A tryptophan on a loop of the target, a DinB-like domain-containing protein, marked the site of this 64-residue minibinder, whose last helix lay against it and the nearby histidines. All structures and binding outcomes here were predicted, not measured.

Target sequence: MTLLKWFDRNFTFGLPNAMLPFYLERLAGTSTRMRAKLDGIDDSILSEKYNGKWSVKQHIGHLAEVDQVASKRIVEMVSGKPELSPAVFEPKDYSTWALQEVLDHFDRIRKENLSHYEKLTEEQLQMASLHPRLKVMMTPVDLAFFDAEHDDHHLVAINEIVKALLKEKATS

Starting binder: QLPSAPALARMSRAEREEYLIYLLRRARRNAEQNGGGPSDYYDDETAIVRAFAQFDDDSEFLIF

Structure prediction before any mutation:
């Protein structure tokens, strides 16, 4: 199955403030879902770059890297910055990290990200900044939705990696 | 300048990844040196990533 590319998605922003608790619930749940999906899977599978593609550990590490940017963007929005800062990443290996280390790293960064949303006032939730790549205005509520969808995008990719590698190992 | 699809097709996955990183670093340096605003810089990066994502889906993960 060919996954829809992230930047080929059409996002509709301007989401109501009342939806924020639902998006935060999804964001808080990502770690639990990853731990459940990966429980009992051999570490060599989690570090493997199947056909040169990113490993499971790289996807998890990337989610933490994105959260650091997302936390900065929340501060930018409520500070009234007209345009959000750029986000550019370079691949990091993570293969020398134990799975628990990568997950704990993600949990710490996600906890900090969630704390940024939890202290926002109703007025701050209405503040918007331009997303420089999508060319649309985003509020903190839109960002929470965007990040929750991004989590799921990578969890889907993780599922496909695990499925492919377990199938490959079972036939060798 | 965007690499052509035939040029990218001739590269291995490892070669494309290395080249993509090089192009993204160059685009950032050029924007900083020319005094261009962040929007101009991001448009170049997005175009580069989209060209590579036609071959390697993971390429799109380098921007957000």
């Amino acid at each position: 199955m060919t996954l829809l590319k992230w930047f080929d998605r059409n996002f509709t922003f301007g989401l109501p403030n009342a939806m924020l608790p639902f998006y935060l619930e999804r964001l808080a749940g990502t770690s639990t879902r990853m731990r459940a999906k990966l429980d009992g899977i051999d570490d060599s599978i989690l570090s493997e770059k199947y056909n040169g593609k990113w490993s499971v550990k790289q996807h998890i590490g990337h989610l933490a890297e994105v959260d650091q940017v997302a936390s900065k963007r929340i501060v930018e929005m409520v500070s009234g910055k007209p345009e959000l800062s750029p986000a550019v990443f370079e691949p990091k290996d993570y293969s020398t990290w134990a799975l628990q280390e990568v997950l704990d790293h993600f949990d710490r960064i996600r906890k900090e990200n969630l704390s940024h949303y939890e202290k926002l006032t109703e007025e701050q939730l209405q503040m918007a900044s331009l997303h420089p790549r999508l060319k649309v205005m985003m509020t903190p509520v839109d960002l929470a939705f965007f990040d929750a969808e991004h989590d799921d995008h990578h969890l889907v990719a993780i599922n496909e990696i695990v499925k492919a590698l377990l199938k490959e190992k079972a036939t060798s | 300048q965007l690499p052509s699809a035939p040029a990218l097709a001739r590269m291995s996955r490892a070669e494309r990844e290395e080249y993509l990183i090089y192009l993204l670093r160059r685009a950032r340096r050029n924007a900083e040196q020319n005094g261009g605003g962040p929007s101009d810089y991001y448009d170049d990066e997005t175009a580069i990533v989209r060209a590579f994502a036609q071959f390697d889906d993971d390429s799109e993960f380098l921007i957000f």

Binder F61 and L62 met that tryptophan, target W54, while binder F64 sat among target W6, V66, F89, F146 and H150. The binder's second and third helices added salt bridges and nonpolar contacts. This design was the first running best.

## Trial 1: Positions 24, 61 and 62

With L24→F/F61→Y/L62→E, the binder was predicted to bind far less avidly, and no reliable complex emerged. Binder L62 had rested against target W54, F89, E90 and P91. A carboxylate plausibly suited that largely nonpolar patch poorly, though the mutations were not separated.

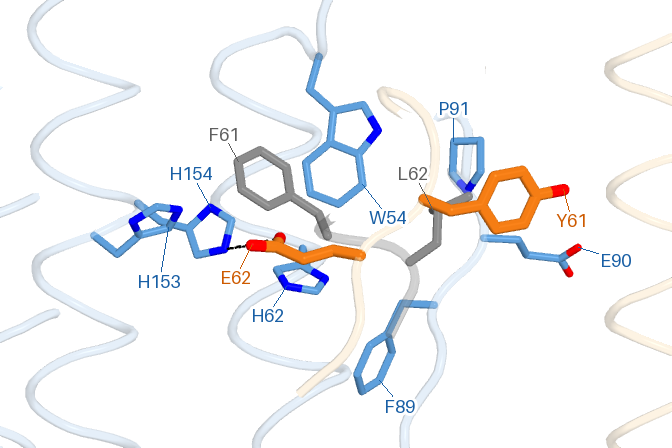
L62→E and F61→Y near target W54, F89 and H153, with old side chains gray, new ones orange and target residues blue. Each close-up shows one of several predicted models, with close polar atoms joined by dashes; the text follows the consensus of the predictions, so the two can differ.

## Trial 2: Positions 61, 63 and 64

F61→H/I63→V/F64→I was likely detrimental to binding, relative to the running best. Binder H61 hydrogen-bonded to target H150 and H154 but left H59 and H153, perhaps a poor exchange. Binder V63 traded target R133 for V88, while binder I64 kept the phenylalanine's partners.

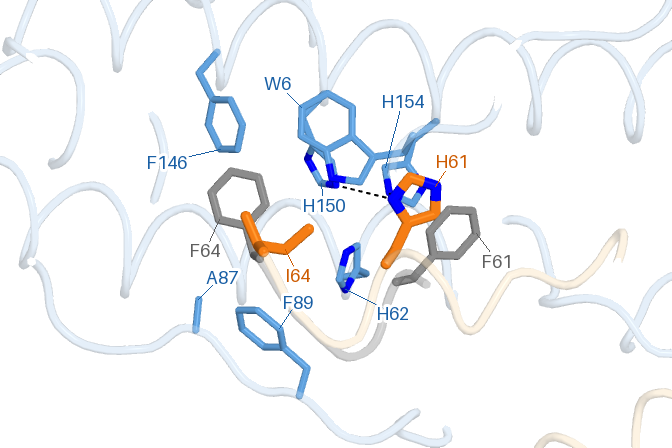
F64→I and F61→H with target W6, F146, H150 and H154.

## Trial 3: Positions 25 and 45

R25→H/E45→L: no change in predicted binding. Binder H25 replaced a salt bridge to target E90 with a hydrogen bond, and binder L45 gave up the bridge to target R133. Neither bridge seemed essential, though new contacts from binder P38 may have compensated.

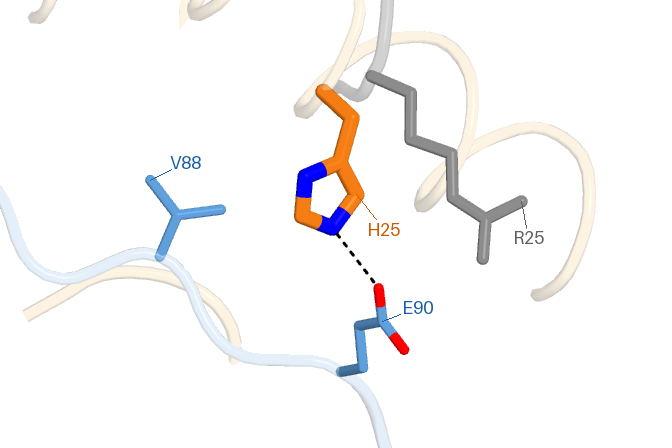
R25→H beside target V88 and E90.

## Trial 4: Positions 17, 45 and 60

For E17→R/E45→M/E60→S, computed binding moved in neither direction. Binder S60 lost the hydrogen bonds to target W6, F7 and H153, and binder R17 approached the like-charged target K49. New contacts from binder M45 and I63 to target V88 possibly offset those costs.

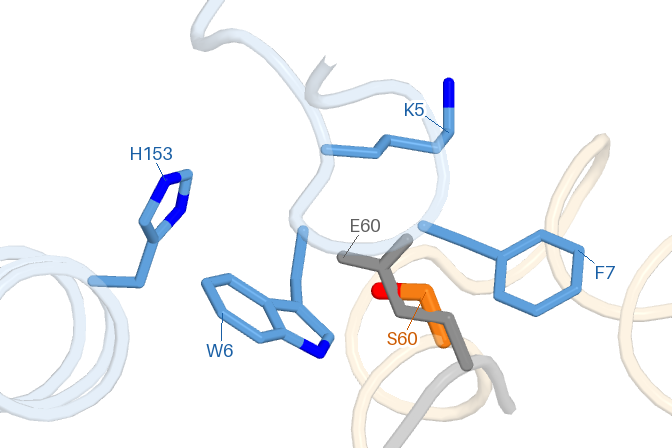
E60→S with target K5, W6, F7 and H153.

## Trial 5: Positions 17, 61 and 63

The thing to know about E17→Q/F61→V/I63→M is that it weakened the modelled interaction. Binder Q17 and M63 retained the earlier contacts, so suspicion fell on V61. This short side chain still touched target W54 and H154 but no longer reached H59 or H153.

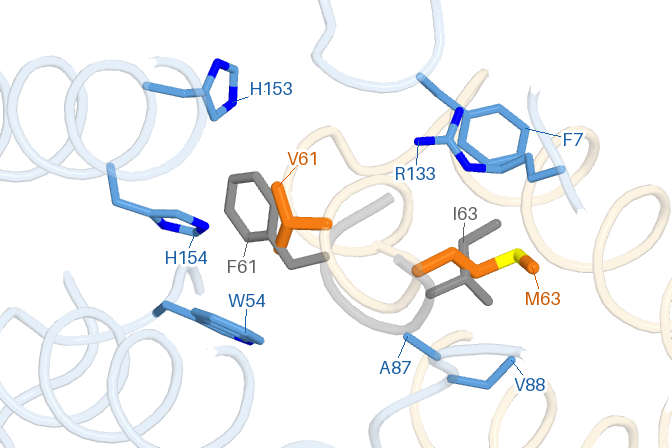
F61→V and I63→M with target F7, W54, H153 and H154.

## Trial 6: Positions 17 and 50

With E17→K/R50→E, the binder was expected to bind less avidly. Binder R50, on the third helix, had paired with target D8 and hydrogen-bonded to the F7 backbone. Glutamate did neither, and its charge probably sat badly near the aspartate. Binder K17 also lost target P91.

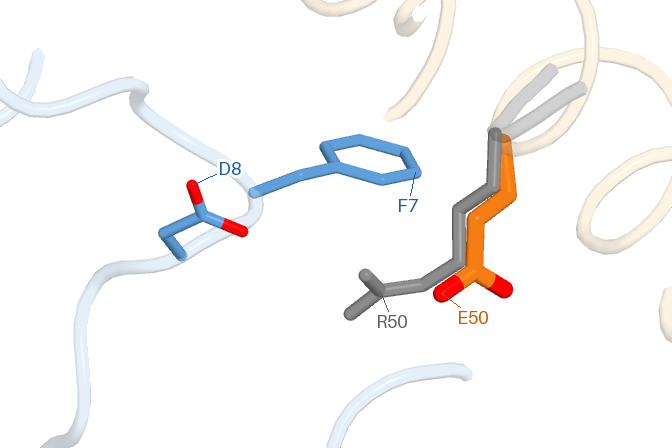
R50→E beside target F7 and D8.

## Trial 7: Positions 13 and 63

R13→K/I63→L was likely neutral for binding. Binder K13 stayed against target G52 without arginine's hydrogen bond, while binder L63 kept target F7 and R133 and added V88. Both mutations preserved side-chain character, which may explain the tolerance.

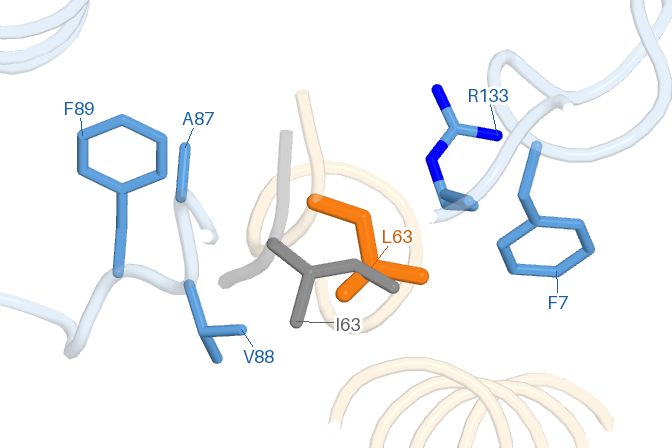
I63→L with target F7, V88 and R133.

## Trial 8: Positions 42, 57 and 64

Y42→D/D57→S/F64→V: a far worse binder in prediction, with no dependable placement on the target. Binder Y42 had lain against target P86, P132 and R133, whereas binder D57 had no steady partner. An acid beside the prolines, a smaller terminal residue, or both could have been responsible.

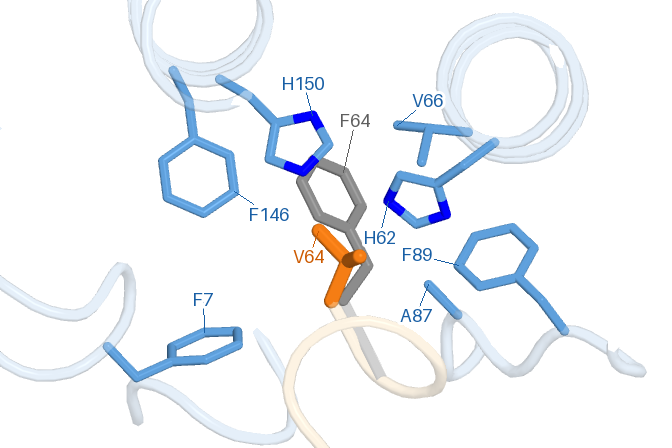
F64→V with target V66, F89, F146 and H150.

## Trial 9: Positions 24, 42 and 64

For L24→Q/Y42→E/F64→M, predicted binding went sharply downward, leaving the new contacts too uncertain to read. Binder L24 had only grazed target V88. As in the previous trial, an acid at binder position 42 came with loss of the ring at 64, so their effects remained entangled.

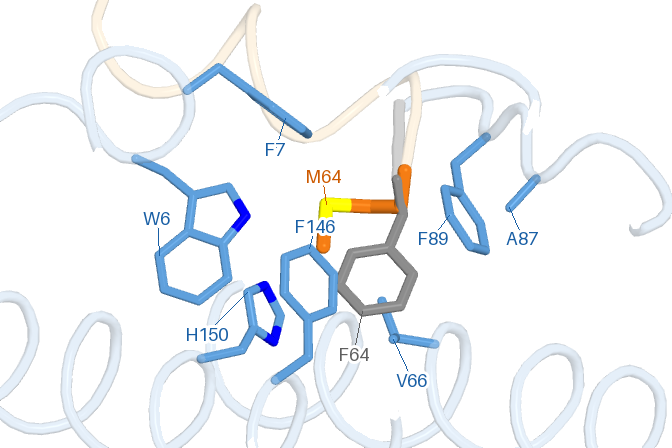
F64→M with target W6, V66, F89 and F146.

## Trial 10: Positions 28, 43 and 64

R28→L/D43→T/F64→V weakened the computed interaction. Binder L28 added target P86, but binder T43 lost the salt bridge to target K135, and binder V64 fell short of target W6 and F146. Either the missing charge pair or an underfilled pocket could explain the result.

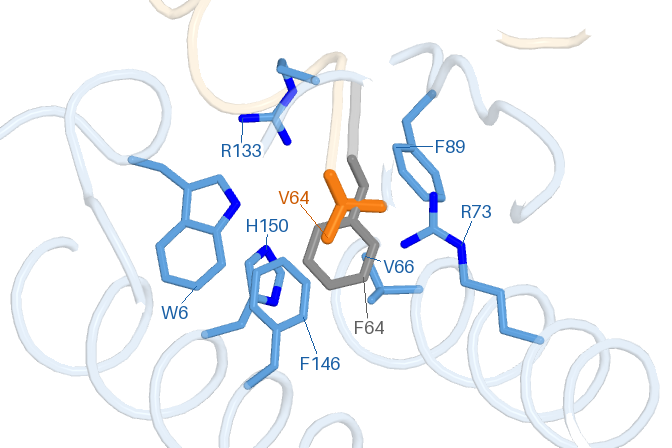
F64→V with target W6, R73, R133 and F146.

## Trial 11: Positions 38, 45 and 61

With P38→N/E45→L/F61→Y, the binder was predicted to bind more avidly, and it became the running best. Binder Y61 kept the ring contacts with target W54, H59, H153 and H154 and added a hydrogen bond to H153. Binder N38 settled against target E83, while binder L45 again gave up target R133. A hydroxyl suited to the histidine cluster was an appealing explanation, but it was not isolated.

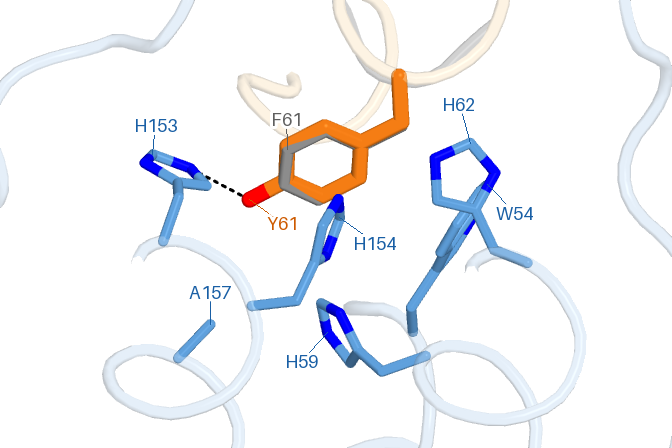
F61→Y among target W54, H59, H153 and H154.

## Trial 12: Positions 60 and 64

E60→Y/F64→V was likely detrimental, relative to the new running best. Binder Y60 still touched target K5 and F7 but lost glutamate's hydrogen bonds to the W6 and F7 backbone. Binder V64 remained in the pocket, with its backbone bonding to target H131 and R133 in place of R73. Either change might have mattered.

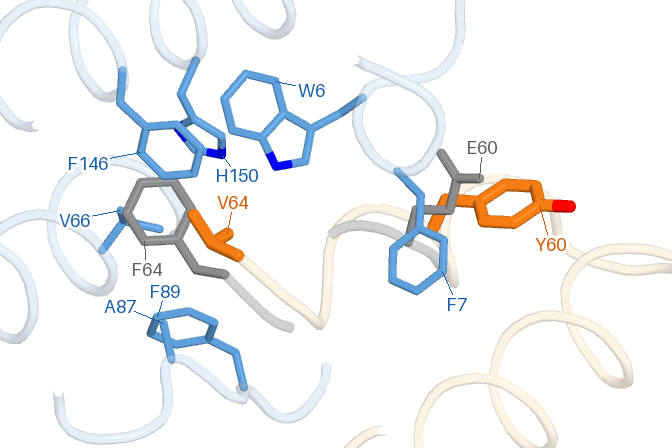
F64→V and E60→Y with target W6, F7, F146 and H150.

## Trial 13: Positions 60 and 61

E60→Q/Y61→M: a much poorer predicted binder, without a credible bound arrangement. Methionine lacked the ring and hydroxyl that had engaged target W54 and H153, consistent with a preference for a six-membered aromatic ring there. Removing the charge at binder position 60 may have contributed.

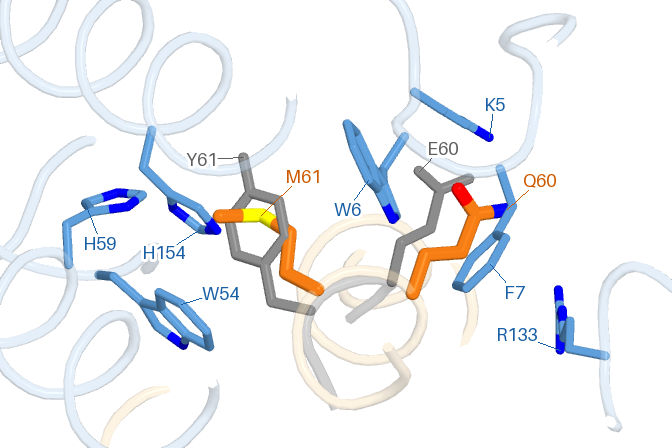
Y61→M and E60→Q with target F7, W54, H59 and H154.

## Trial 14: Positions 12 and 37

For S12→T/G37→S, computed binding moved upward, and both loop mutations were carried forward. Binder T12 made no lasting contact, and S37 only brushed target E83. Neighbouring binder N38 gained a backbone hydrogen bond to target E83 and contact with P132, suggesting an indirect effect, but the contacts explained little.

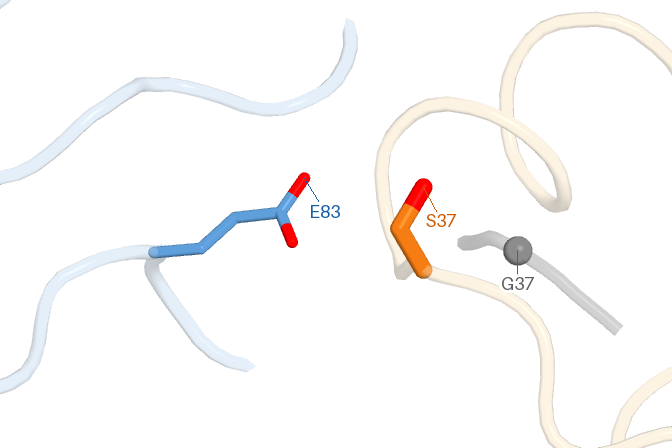
G37→S beside target E83.

## Trial 15: Positions 42, 63 and 64

The thing to know about Y42→A/I63→V/F64→Y is that it strengthened the predicted interaction, giving a new running best. Binder Y64 occupied the aromatic pocket and added a hydrogen bond to target D147, which phenylalanine's side chain could not offer. Binder A42 still met target P132 and R133, and binder V63 kept target F7. The hydroxyl plausibly helped, although the two smaller side chains may also have eased the fit.

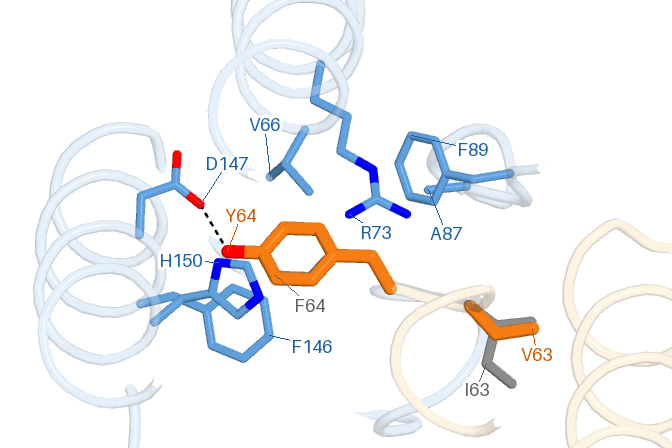
F64→Y and I63→V with target F89, F146, D147 and H150.

## Trial 16: Positions 28 and 62

With R28→Q/L62→F, the binder was expected to bind far less avidly and could not be placed with confidence. Binder R28 had no steady contact by then, whereas L62 fitted against target W54, F89, E90 and P91. Crowding by the larger ring was one possible cause.

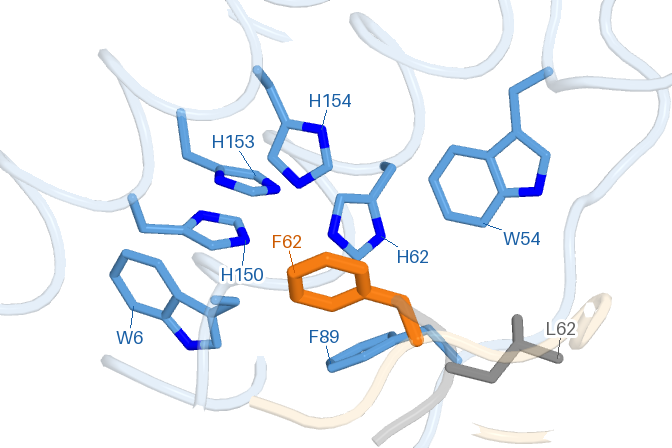
L62→F with target W6, W54, H62 and F89.

## Trial 17: Positions 13 and 64

R13→P/Y64→I was likely detrimental to binding. Binder I64 lost target V66 and the hydrogen bond to D147, while binder Y61 lost its bond to target H153. Binder P13 also left target G52 and may have disturbed its own helix.

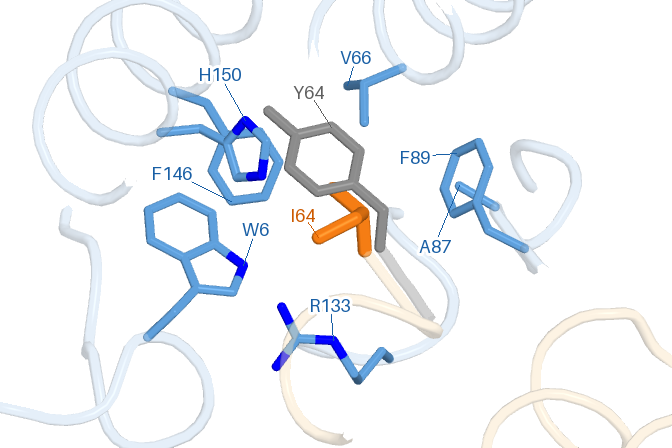
Y64→I with target W6, V66, F146 and H150.

## Trial 18: Positions 62 and 64

L62→F/Y64→I: a worse binder, as modelled. Binder F62 kept the backbone hydrogen bond to target F89 but no longer nestled against it, and binder I64 lost target W6, V66 and D147. The contacts did not explain why this pair fared less badly than R28→Q/L62→F.

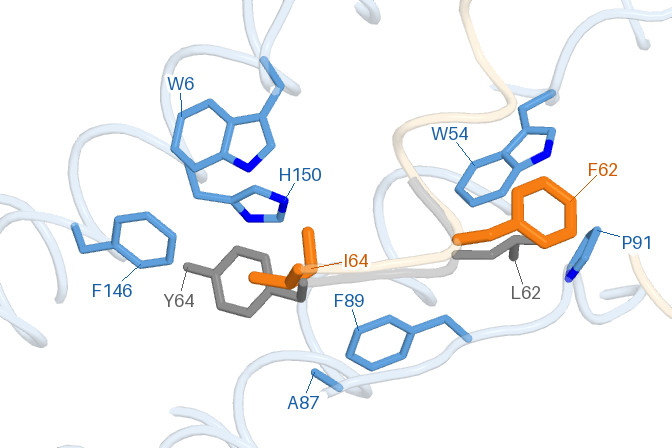
Y64→I and L62→F with target W6, W54, F89 and F146.

## Trial 19: Positions 21, 62 and 64

For I21→V/L62→F/Y64→I, predicted binding went downward from the running best. Binder V21 touched target E90 and P91 just as isoleucine had. Binder F62 and I64 repeated the losses of the previous trial, making them the likelier cause.

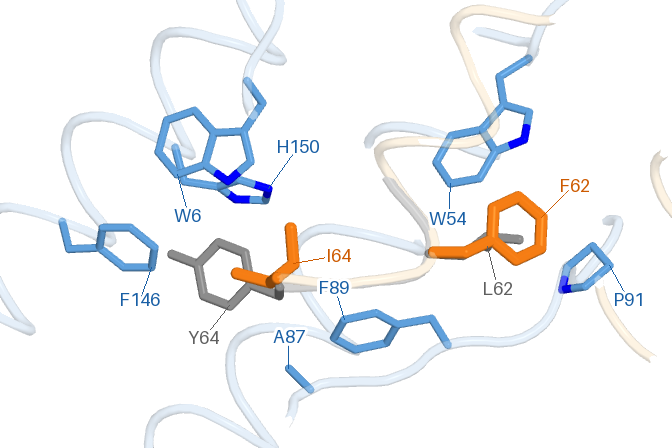
Y64→I and L62→F with target W54, F89, P91 and H150.

## The overall best and the target's preferences

The overall best came from trial 15 and was predicted to bind far better than the start. It carried S12→T/G37→S/P38→N/Y42→A/E45→L/F61→Y/I63→V/F64→Y.

Final binder: QLPSAPALARMTRAEREEYLIYLLRRARRNAEQNGGSNSDYADDLTAIVRAFAQFDDDSEYLVY

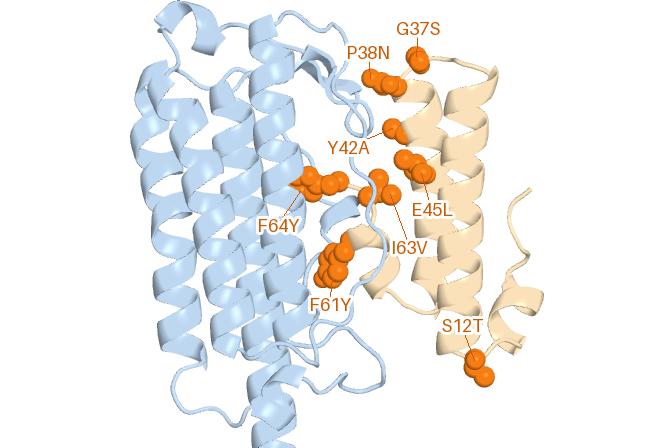
The whole final complex, with the target pale blue, the binder pale orange and side chains that differ from the start as orange spheres.

The predictions favored an interface carried by binder positions 61, 62 and 64, although mutations always came in groups, so each preference is an inference. Tyrosine suited 61, lying against target W54 and bonding to H153. Leucine suited 62, beside target W54, F89 and P91. Tyrosine also suited 64, filling the target pocket of W6, V66, F89, F146 and H150 while reaching D147.

Around that core, the favored binder had an aliphatic residue at 63 and arginine at 50 against target F7, aspartate at 43 facing target K135, and small polar residues at 37 and 38 near target E83. Alanine sufficed at binder position 42, and 45 needed no charge. The changes to avoid, seen only in designs predicted to bind worse, were histidine, valine or methionine at 61, glutamate or phenylalanine at 62, an acid at 42 or 50, and a nonaromatic side chain at 64.